The starting design was a 121-residue nanobody (VHH) that sat across the strands and neighboring helices of a bacterial ABM domain-containing protein. All structures and outcomes here were computed predictions, untested by experiment.

Target: MYGLIGKMIAAPGKRDDLIAILLEGIAGMPGCLSYIVAADPADADAIWITEVWDNAASHQASLSLPSVRAAIDRARPIIAGFGDSTVTTPVGGHGL

Starting binder: QVQLVESGGGLVQPGGSLRLSCAASGFDFDHLRVNWVRQPPGKGLEWVSGILVELDLETYADSVEGRFTIIRDNDKKMVYLQMTSLKTEDTAVYYCARFDDESSPRKFVHEGQGTQVTVSS

A model of the two together, with the target as the first chain:
């Protein structure tokens, strides 16, 4: 399994809009085992994204999906920063 | 450890152009996340622009959109900020920085001393 944990910063007042855009873009992604979009309780503009994929190739292929590209294009004007990302090797989990 | 060091500042007239450089070391370029931040005289850091390389996603603050462009050079492991149509309000020390994901509120981490951009007649 291939995992990603990252943080994204929305423009002021736009976090809920950004969350909605991201959630629309992730339906039906081949090889995606889990994709969780979470509001940061300590930063009103921050979003955590936790991803689990069957492998890295499925994640890479998802970046070319029309729904993912459309979501990225809609998100672009309301993003105000990128946190670091961390690659993980998931070994299991409830719901996986 | 990831290290980001900026350079290329200078004095320009309003309406002028300047390209800042960010030298990146000690990290996986395919997962590069770079933020450009600036500190105007007597003020705190403000976010200017960012790039997420794996998504080919560049974003800009409203105040610089259409005037500033992030450019990357994969061979040299460099990220540039191409600034055009510069205004006196763009006068600041510029940094290329990481976002500290463990801090709240938002905190940027920069390794360089910054590069001065002065826009003046």
């Amino acid at each position: 399994m291939y995992g990603l944990i990252g943080k994204m910063i929305a423009a002021p007042g736009k976090r809920d809009d950004l969350i909605a855009i991201l959630l629309e873009g992730i339906a039906g992604m081949p090889g995606c085992l889990s994709y969780i979009v979470a509001a940061d309780p300590a930063d009103a503009d921050a979003i955590w994204i936790t991803e689990v994929w069957d492998n890295a190739a499925s994640h890479q292929a998802s970046l070319s999906l029309p729904s993912v590209r459309a979501a990225i294009d809609r998100a672009r004007p309301i993003i105000a920063g990128f946190g670091d990302s961390t690659v993980t090797t998931p070994v299991g989990g409830h719901g996986l | 450890q990831v290290q980001l060091v900026e350079s290329g500042g200078g004095l320009v007239q309003p309406g002028g152009s300047l390209r800042l450089s960010c030298a990146a070391s000690g990290f996986d370029f395919d997962h590069l996340r770079v933020n450009w931040v600036r500190q105007p005289p007597g003020k705190g850091l403000e976010w200017v622009s960012g790039i997420l390389v794996e998504l080919d996603l560049e974003t800009y603050a409203d105040s610089v959109e259409g005037r500033f462009t992030i450019i990357r050079d994969n061979d040299k492991k460099m990220v540039y900020l191409q600034m055009t149509s510069l205004k006196t309000e763009d006068t600041a020390v510029y940094y290329c920085a990481r976002f500290d994901d463990e801090s709240s509120p938002r905190k940027f981490v920069h390794e360089g001393q910054g590069t001065q951009v002065t826009v003046s007649s």

Numbering runs sequentially along each chain, without an antibody scheme. At the center, binder Arg33, Asn35, Trp47 and Leu52 gathered around the target's 80–85 stretch, especially Phe82. On one side, binder Leu55, Leu57 and Thr59 lay against the helical region bearing target Ile72 and Arg76. On the other, binder Phe99 and Asp101 met target Lys7, while binder Arg106 reached the target's acidic loop at Asp43 and Asp45.

Relative to the starting design, Phe99→Asn was predicted to bind worse. The phenyl ring had rested on target Lys7, Ile9 and Gly83, and the variant could not be placed reliably. A small polar amide was probably a poor cover for this largely nonpolar patch.

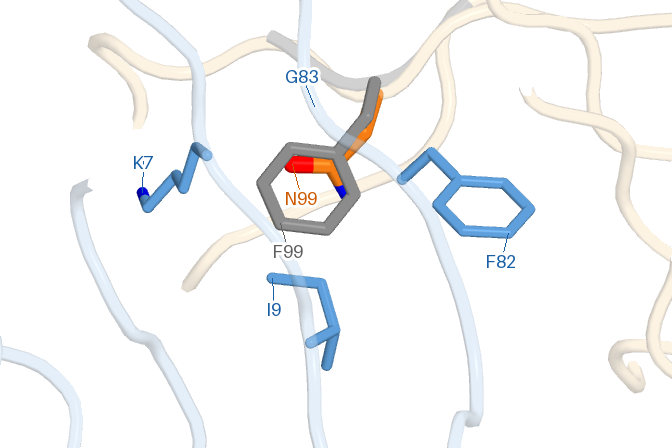
Phe99→Asn beside target Lys7, Ile9 and Gly83, with the old side chain gray, the new one orange and target residues blue. Dashes in these pictures mark polar contacts in a single prediction; the text goes by what most predictions agree on, which may be fewer bonds.

From what the model said, Leu55→Phe + Asp101→Arg likely had little effect on binding, and the starting design stayed. Phe55 kept target Leu63 and added target His59, but lost Ile72 and the backbone hydrogen bond to Arg69. Arg101 removed a negative charge near target Asp84 and hydrogen-bonded to target Thr86 and the Ile5 backbone. Gains and losses may have cancelled.

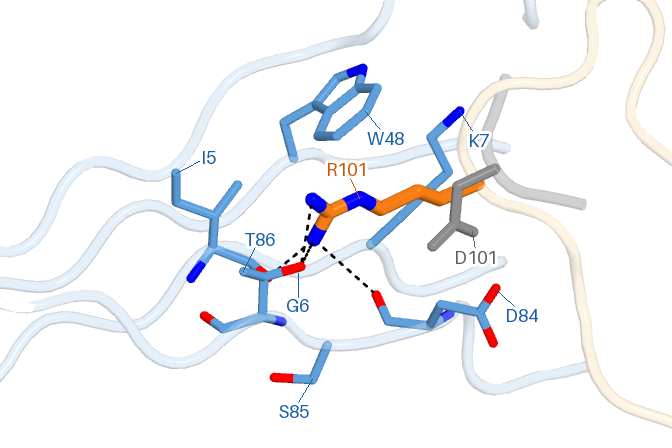
Asp101→Arg among target Ile5, Lys7, Trp48, Asp84 and Thr86.

The binder with Gly50→Phe was expected to bind less avidly than the running best. Glycine had only grazed target Phe82, and no dependable binding arrangement emerged with the ring. There was presumably too little room for it.

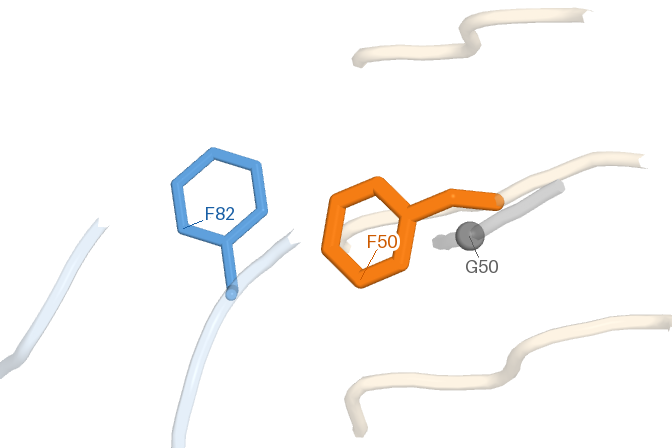
Gly50→Phe next to target Phe82.

Against the running best, Leu57→Phe was predicted to bind worse. Leucine had nestled among target Ile72, Arg76, Ile79 and Phe82, whereas the variant's placement was uncertain. A flat, rigid ring may have fitted this hollow less well than a branched chain.

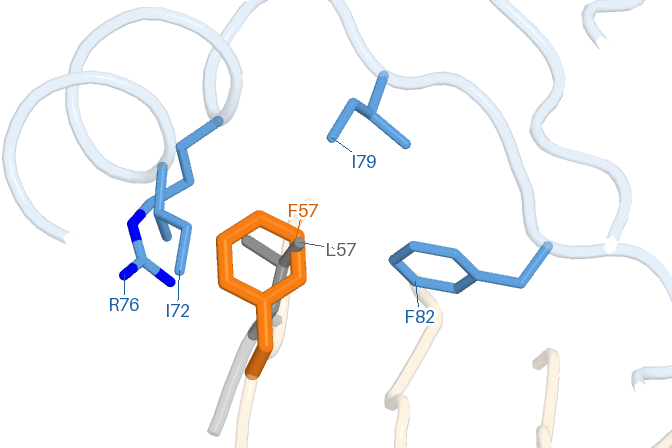
Leu57→Phe among target Ile72, Arg76, Ile79 and Phe82.

According to the model, Leu57→Trp likely diminished binding. The same leucine contacts again gave way to an ill-defined complex, suggesting that hydrophobicity alone was not enough here and that size and shape mattered.

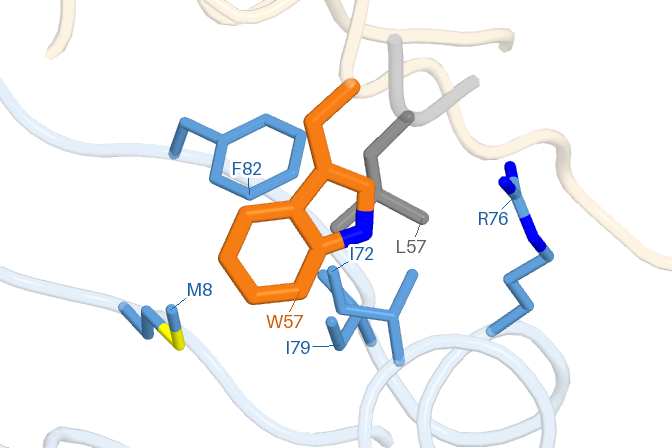
Leu57→Trp with target Met8, Ile72, Arg76, Ile79 and Phe82.

With Asp101→Asn, the binder was expected to bind more avidly, and it became the running best. Asparagine kept the hydrogen bonds involving target Lys7 and the Asp84 backbone, but put no negative charge near the Asp84 carboxylate, which probably relieved repulsion in this arrangement. Binder Phe99 also gained a backbone hydrogen bond to target Asp84, and binder Thr59 reached target Phe82.

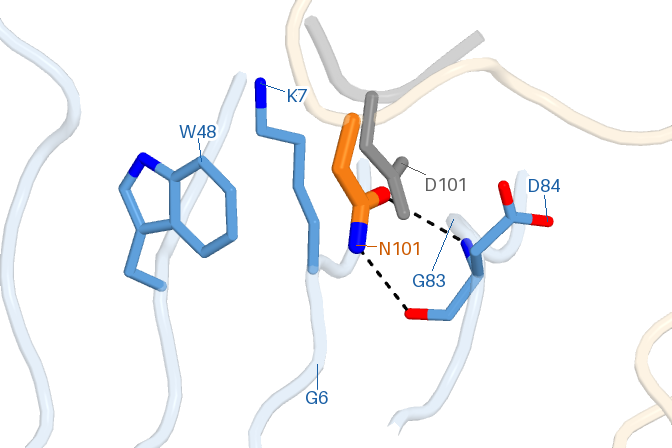
Asp101→Asn beside target Lys7, Trp48, Gly83 and Asp84.

Relative to this new running best, Asn35→Asp + Arg106→Asp was predicted to bind far worse. Asn35 had hydrogen-bonded to the backbone of target Phe82, and Arg106 had formed salt bridges with target Asp43 and Asp45. The variant found no convincing fit. An acid facing two acids was a plausible cause, although the pair's effects could not be separated.

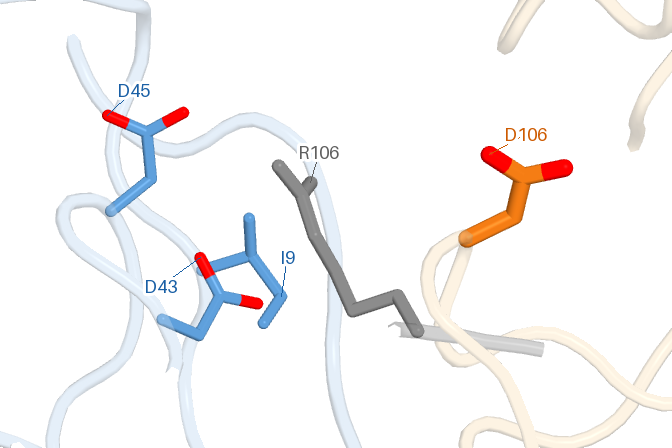
Arg106→Asp, overlaid on the earlier pose, with target Ile9, Asp43 and Asp45.

The model indicated that Arg33→Tyr + Thr59→Gln likely enhanced binding, and both substitutions were carried forward. Tyr33 lay against target Gly81 and Phe82, giving up arginine's contacts with Gly83 and Ser85. Gln59 traded threonine's packing for a hydrogen bond to the backbone of target Ile79. Elsewhere, binder Glu54 met target His59 and binder Asn101 gained a hydrogen bond to target Lys7, while binder Asn35 and Trp47 lost contacts. Glycine leaves the backbone exposed, which may have suited a flat ring, but neither substitution could be credited alone.

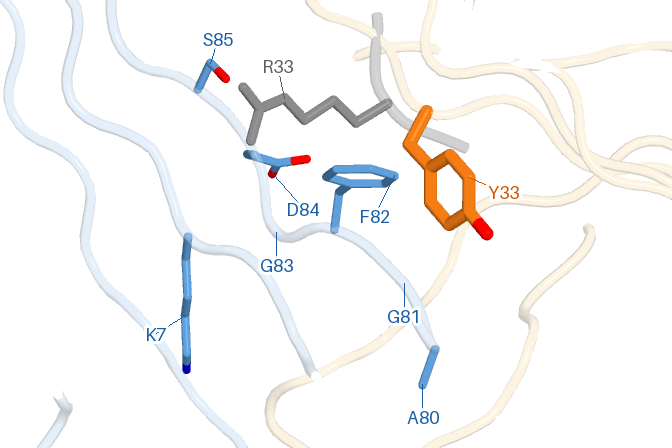
Arg33→Tyr along target Ala80 to Ser85, with Lys7 nearby.

The binder with Glu58→Asp was expected to bind about as avidly as the running best, so glutamate stayed. The backbone hydrogen bond to target Arg76 persisted, and aspartate added a salt bridge to the same residue. Such a pair may only just repay the cost of stripping water from its charges.

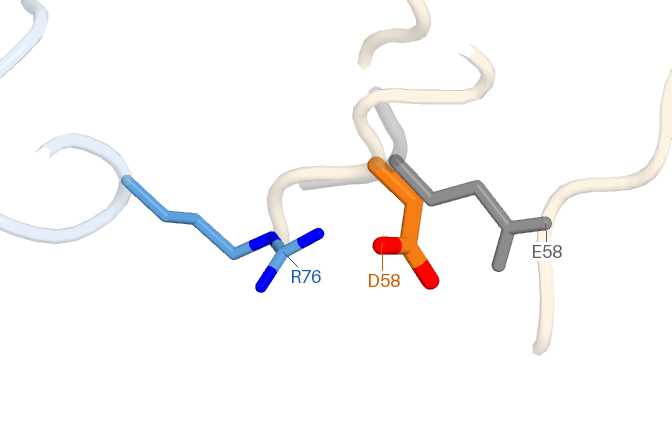
Glu58→Asp beside target Arg76.

Compared with the running best, Arg106→Glu was predicted to bind worse. Arginine had touched target Ile9 and paired with Asp43 and Asp45, but glutamate made no lasting contact, probably because the acidic loop repelled it. Binder Leu57 also lost touch with target Ile72.

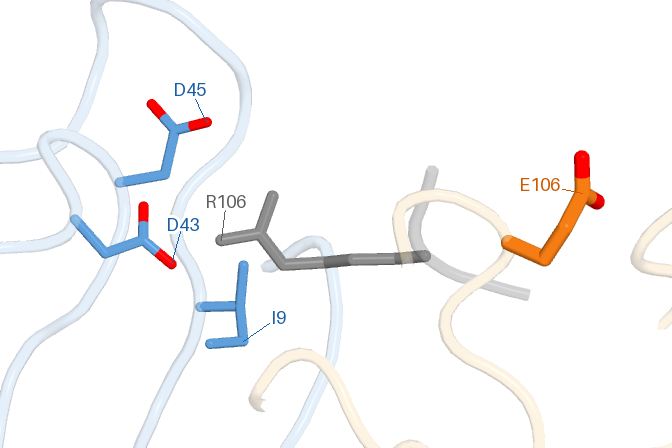
Arg106→Glu near target Ile9, Asp43 and Asp45.

By the model's account, Tyr33→Arg + Leu52→Ile likely diminished binding greatly. Both outgoing residues had leaned on target Phe82, and the variant had no well-defined position. Arginine had been accommodated in earlier designs, so the cause could have been the lost ring, isoleucine's branching close to the backbone, or their combination.

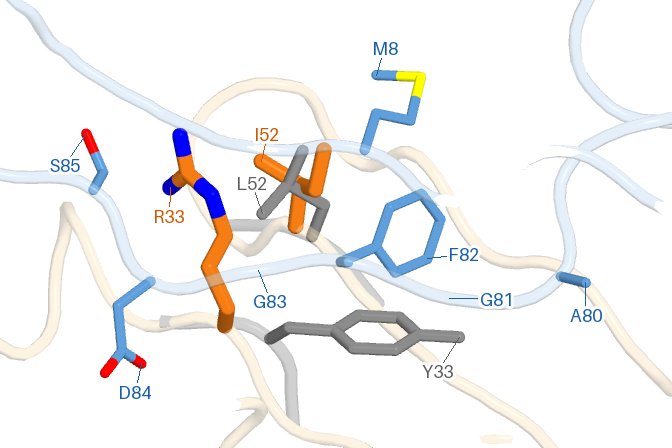
Tyr33→Arg + Leu52→Ile around target Gly81, Phe82, Gly83 and Ser85.

With Leu52→Lys, the binder was expected to bind more avidly than the running best, and lysine was kept. It preserved the packing against target Phe82 and added a hydrogen bond to Ser85. Its hydrocarbon stem apparently did leucine's job while its amino group reached a polar partner. Binder Leu55 also gained contact with target Phe82, while binder Glu54 left target His59.

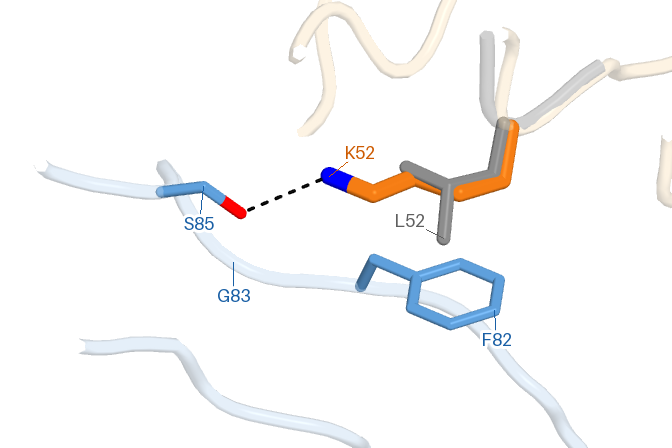
Leu52→Lys beside target Phe82, Gly83 and Ser85.

Relative to that design, Asp56→Gln + Arg106→Met was predicted to bind far worse. Asp56 had merely brushed target Arg69 and Arg76, whereas Arg106 had held the acidic loop. No reliable complex emerged. The missing salt bridges were the likelier cause, though a contribution from Gln56 could not be excluded.

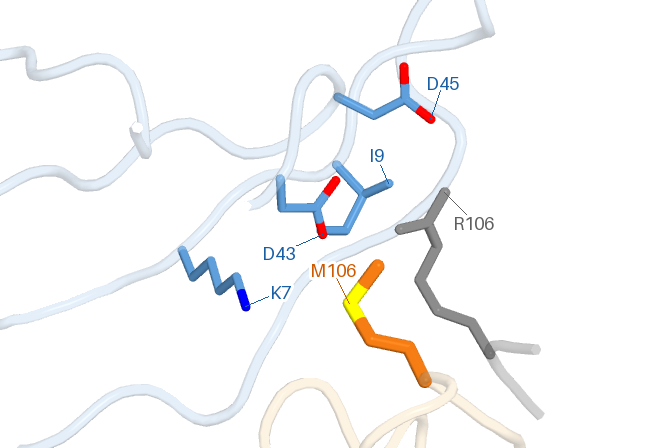
Arg106→Met, overlaid on the earlier pose, with target Lys7, Ile9, Asp43 and Asp45.

In the model, Arg106→Ile likely weakened binding sharply. Isoleucine could in principle have packed against target Ile9, but it could not replace the salt bridges to Asp43 and Asp45, and the binder's placement became uncertain. Arginine's charge and reach seemed to matter more than its nonpolar contact.

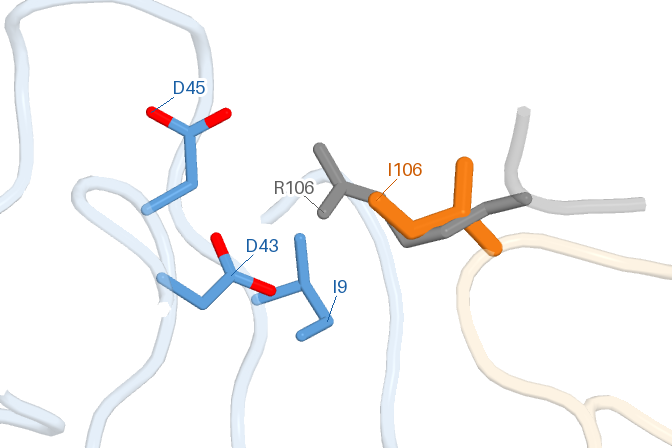
Arg106→Ile, overlaid on the earlier pose, with target Ile9, Asp43 and Asp45.

The binder with Leu55→Gly was expected to bind far less avidly than the running best. Leucine had spanned target Ile72 and Phe82 while its backbone hydrogen-bonded to Arg69, and without it no clear fit was found. Glycine removed the packing side chain and may also have loosened the binder's loop.

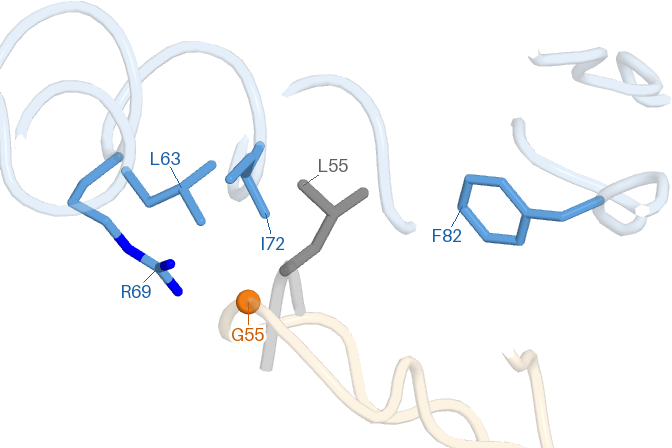
Leu55→Gly, overlaid on the earlier pose, with target Leu63, Arg69, Ile72 and Phe82.

Against the running best, Leu57→Glu was predicted to bind far worse. Leucine had lain against target Ile72 and Arg76, and the variant could not be positioned with confidence. Although Arg76 offered an opposite charge, burying a carboxylate in these mostly nonpolar surroundings was probably too costly.

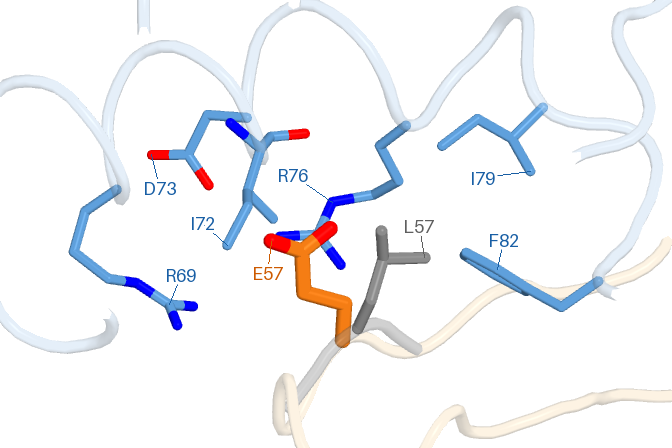
Leu57→Glu, overlaid on the earlier pose, with target Ile72, Asp73, Arg76 and Ile79.

From what the model said, Asn101→Asp likely enhanced binding, and this variant became the running best. A hydrogen bond to target Lys7 became a salt bridge, and the aspartate rested on target Ile9 and Gly83. This reversed an earlier substitution, but the acid no longer lay close to target Asp84. The intervening substitutions had apparently shifted the interface enough to make the charge useful.

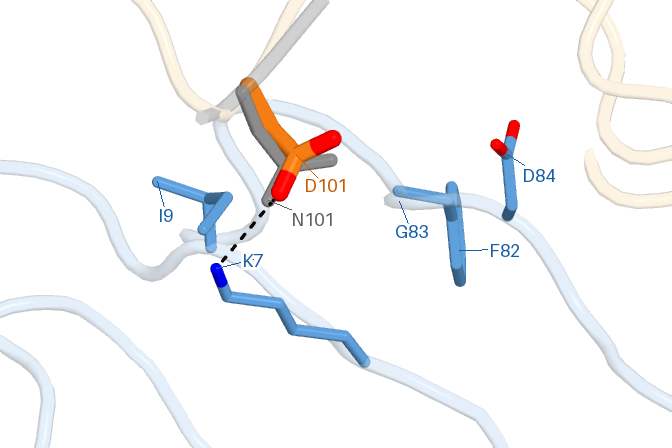
Asn101→Asp among target Lys7, Ile9, Gly83 and Asp84.

With Tyr33→Val, the binder was expected to bind far less avidly than the running best. Valine still touched target Phe82 but no longer covered Gly81, and a new hydrogen bond from binder Gln59 to the backbone of target Arg76 did not compensate. This single substitution suggested that the broad tyrosine ring mattered.

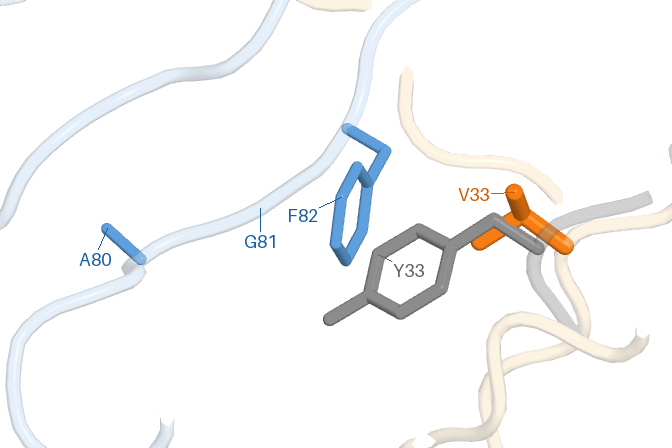
Tyr33→Val beside target Ala80, Gly81 and Phe82.

The best design overall carried Arg33→Tyr + Leu52→Lys + Thr59→Gln, with position 101 back at aspartate. It was predicted to bind far better than the start, through a confidently modelled interface.

Final binder: QVQLVESGGGLVQPGGSLRLSCAASGFDFDHLYVNWVRQPPGKGLEWVSGIKVELDLEQYADSVEGRFTIIRDNDKKMVYLQMTSLKTEDTAVYYCARFDDESSPRKFVHEGQGTQVTVSS

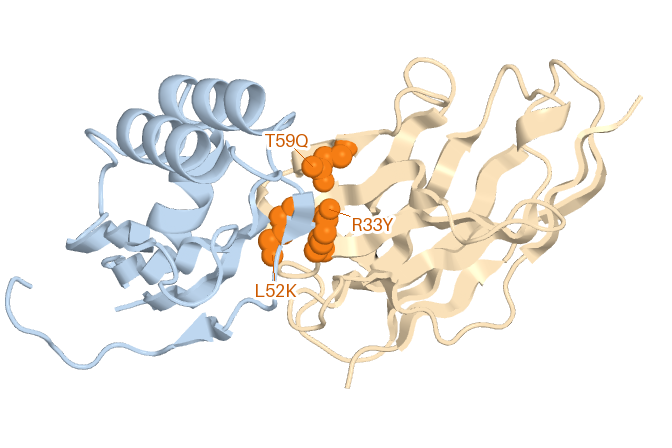
The final complex, with the target pale blue, the binder pale orange and the side chains that differ from the start as orange spheres.

Taken together, the predictions favored a binder that packed closely around target Phe82 and matched the charges beside it. At the center, that meant a tyrosine ring at binder position 33 over target Gly81 and Phe82, and a lysine at 52 that could both pack and reach target Ser85. Binder Gln59 supplied a hydrogen bond to the target backbone, though it was never tested alone. The hydrophobic contacts were best served by leucines at binder positions 55 and 57, toward target Phe82 and Ile72, and phenylalanine at 99, over target Ile9. The favored charges were binder Arg106 against target Asp43 and Asp45, and binder Asp101 when it could pair with target Lys7 away from Asp84. The predictions disfavored aromatic bulk at binder positions 50 and 57, an acid at 57, much smaller residues at 33, 55 and 99, and acidic or nonpolar replacements for Arg106.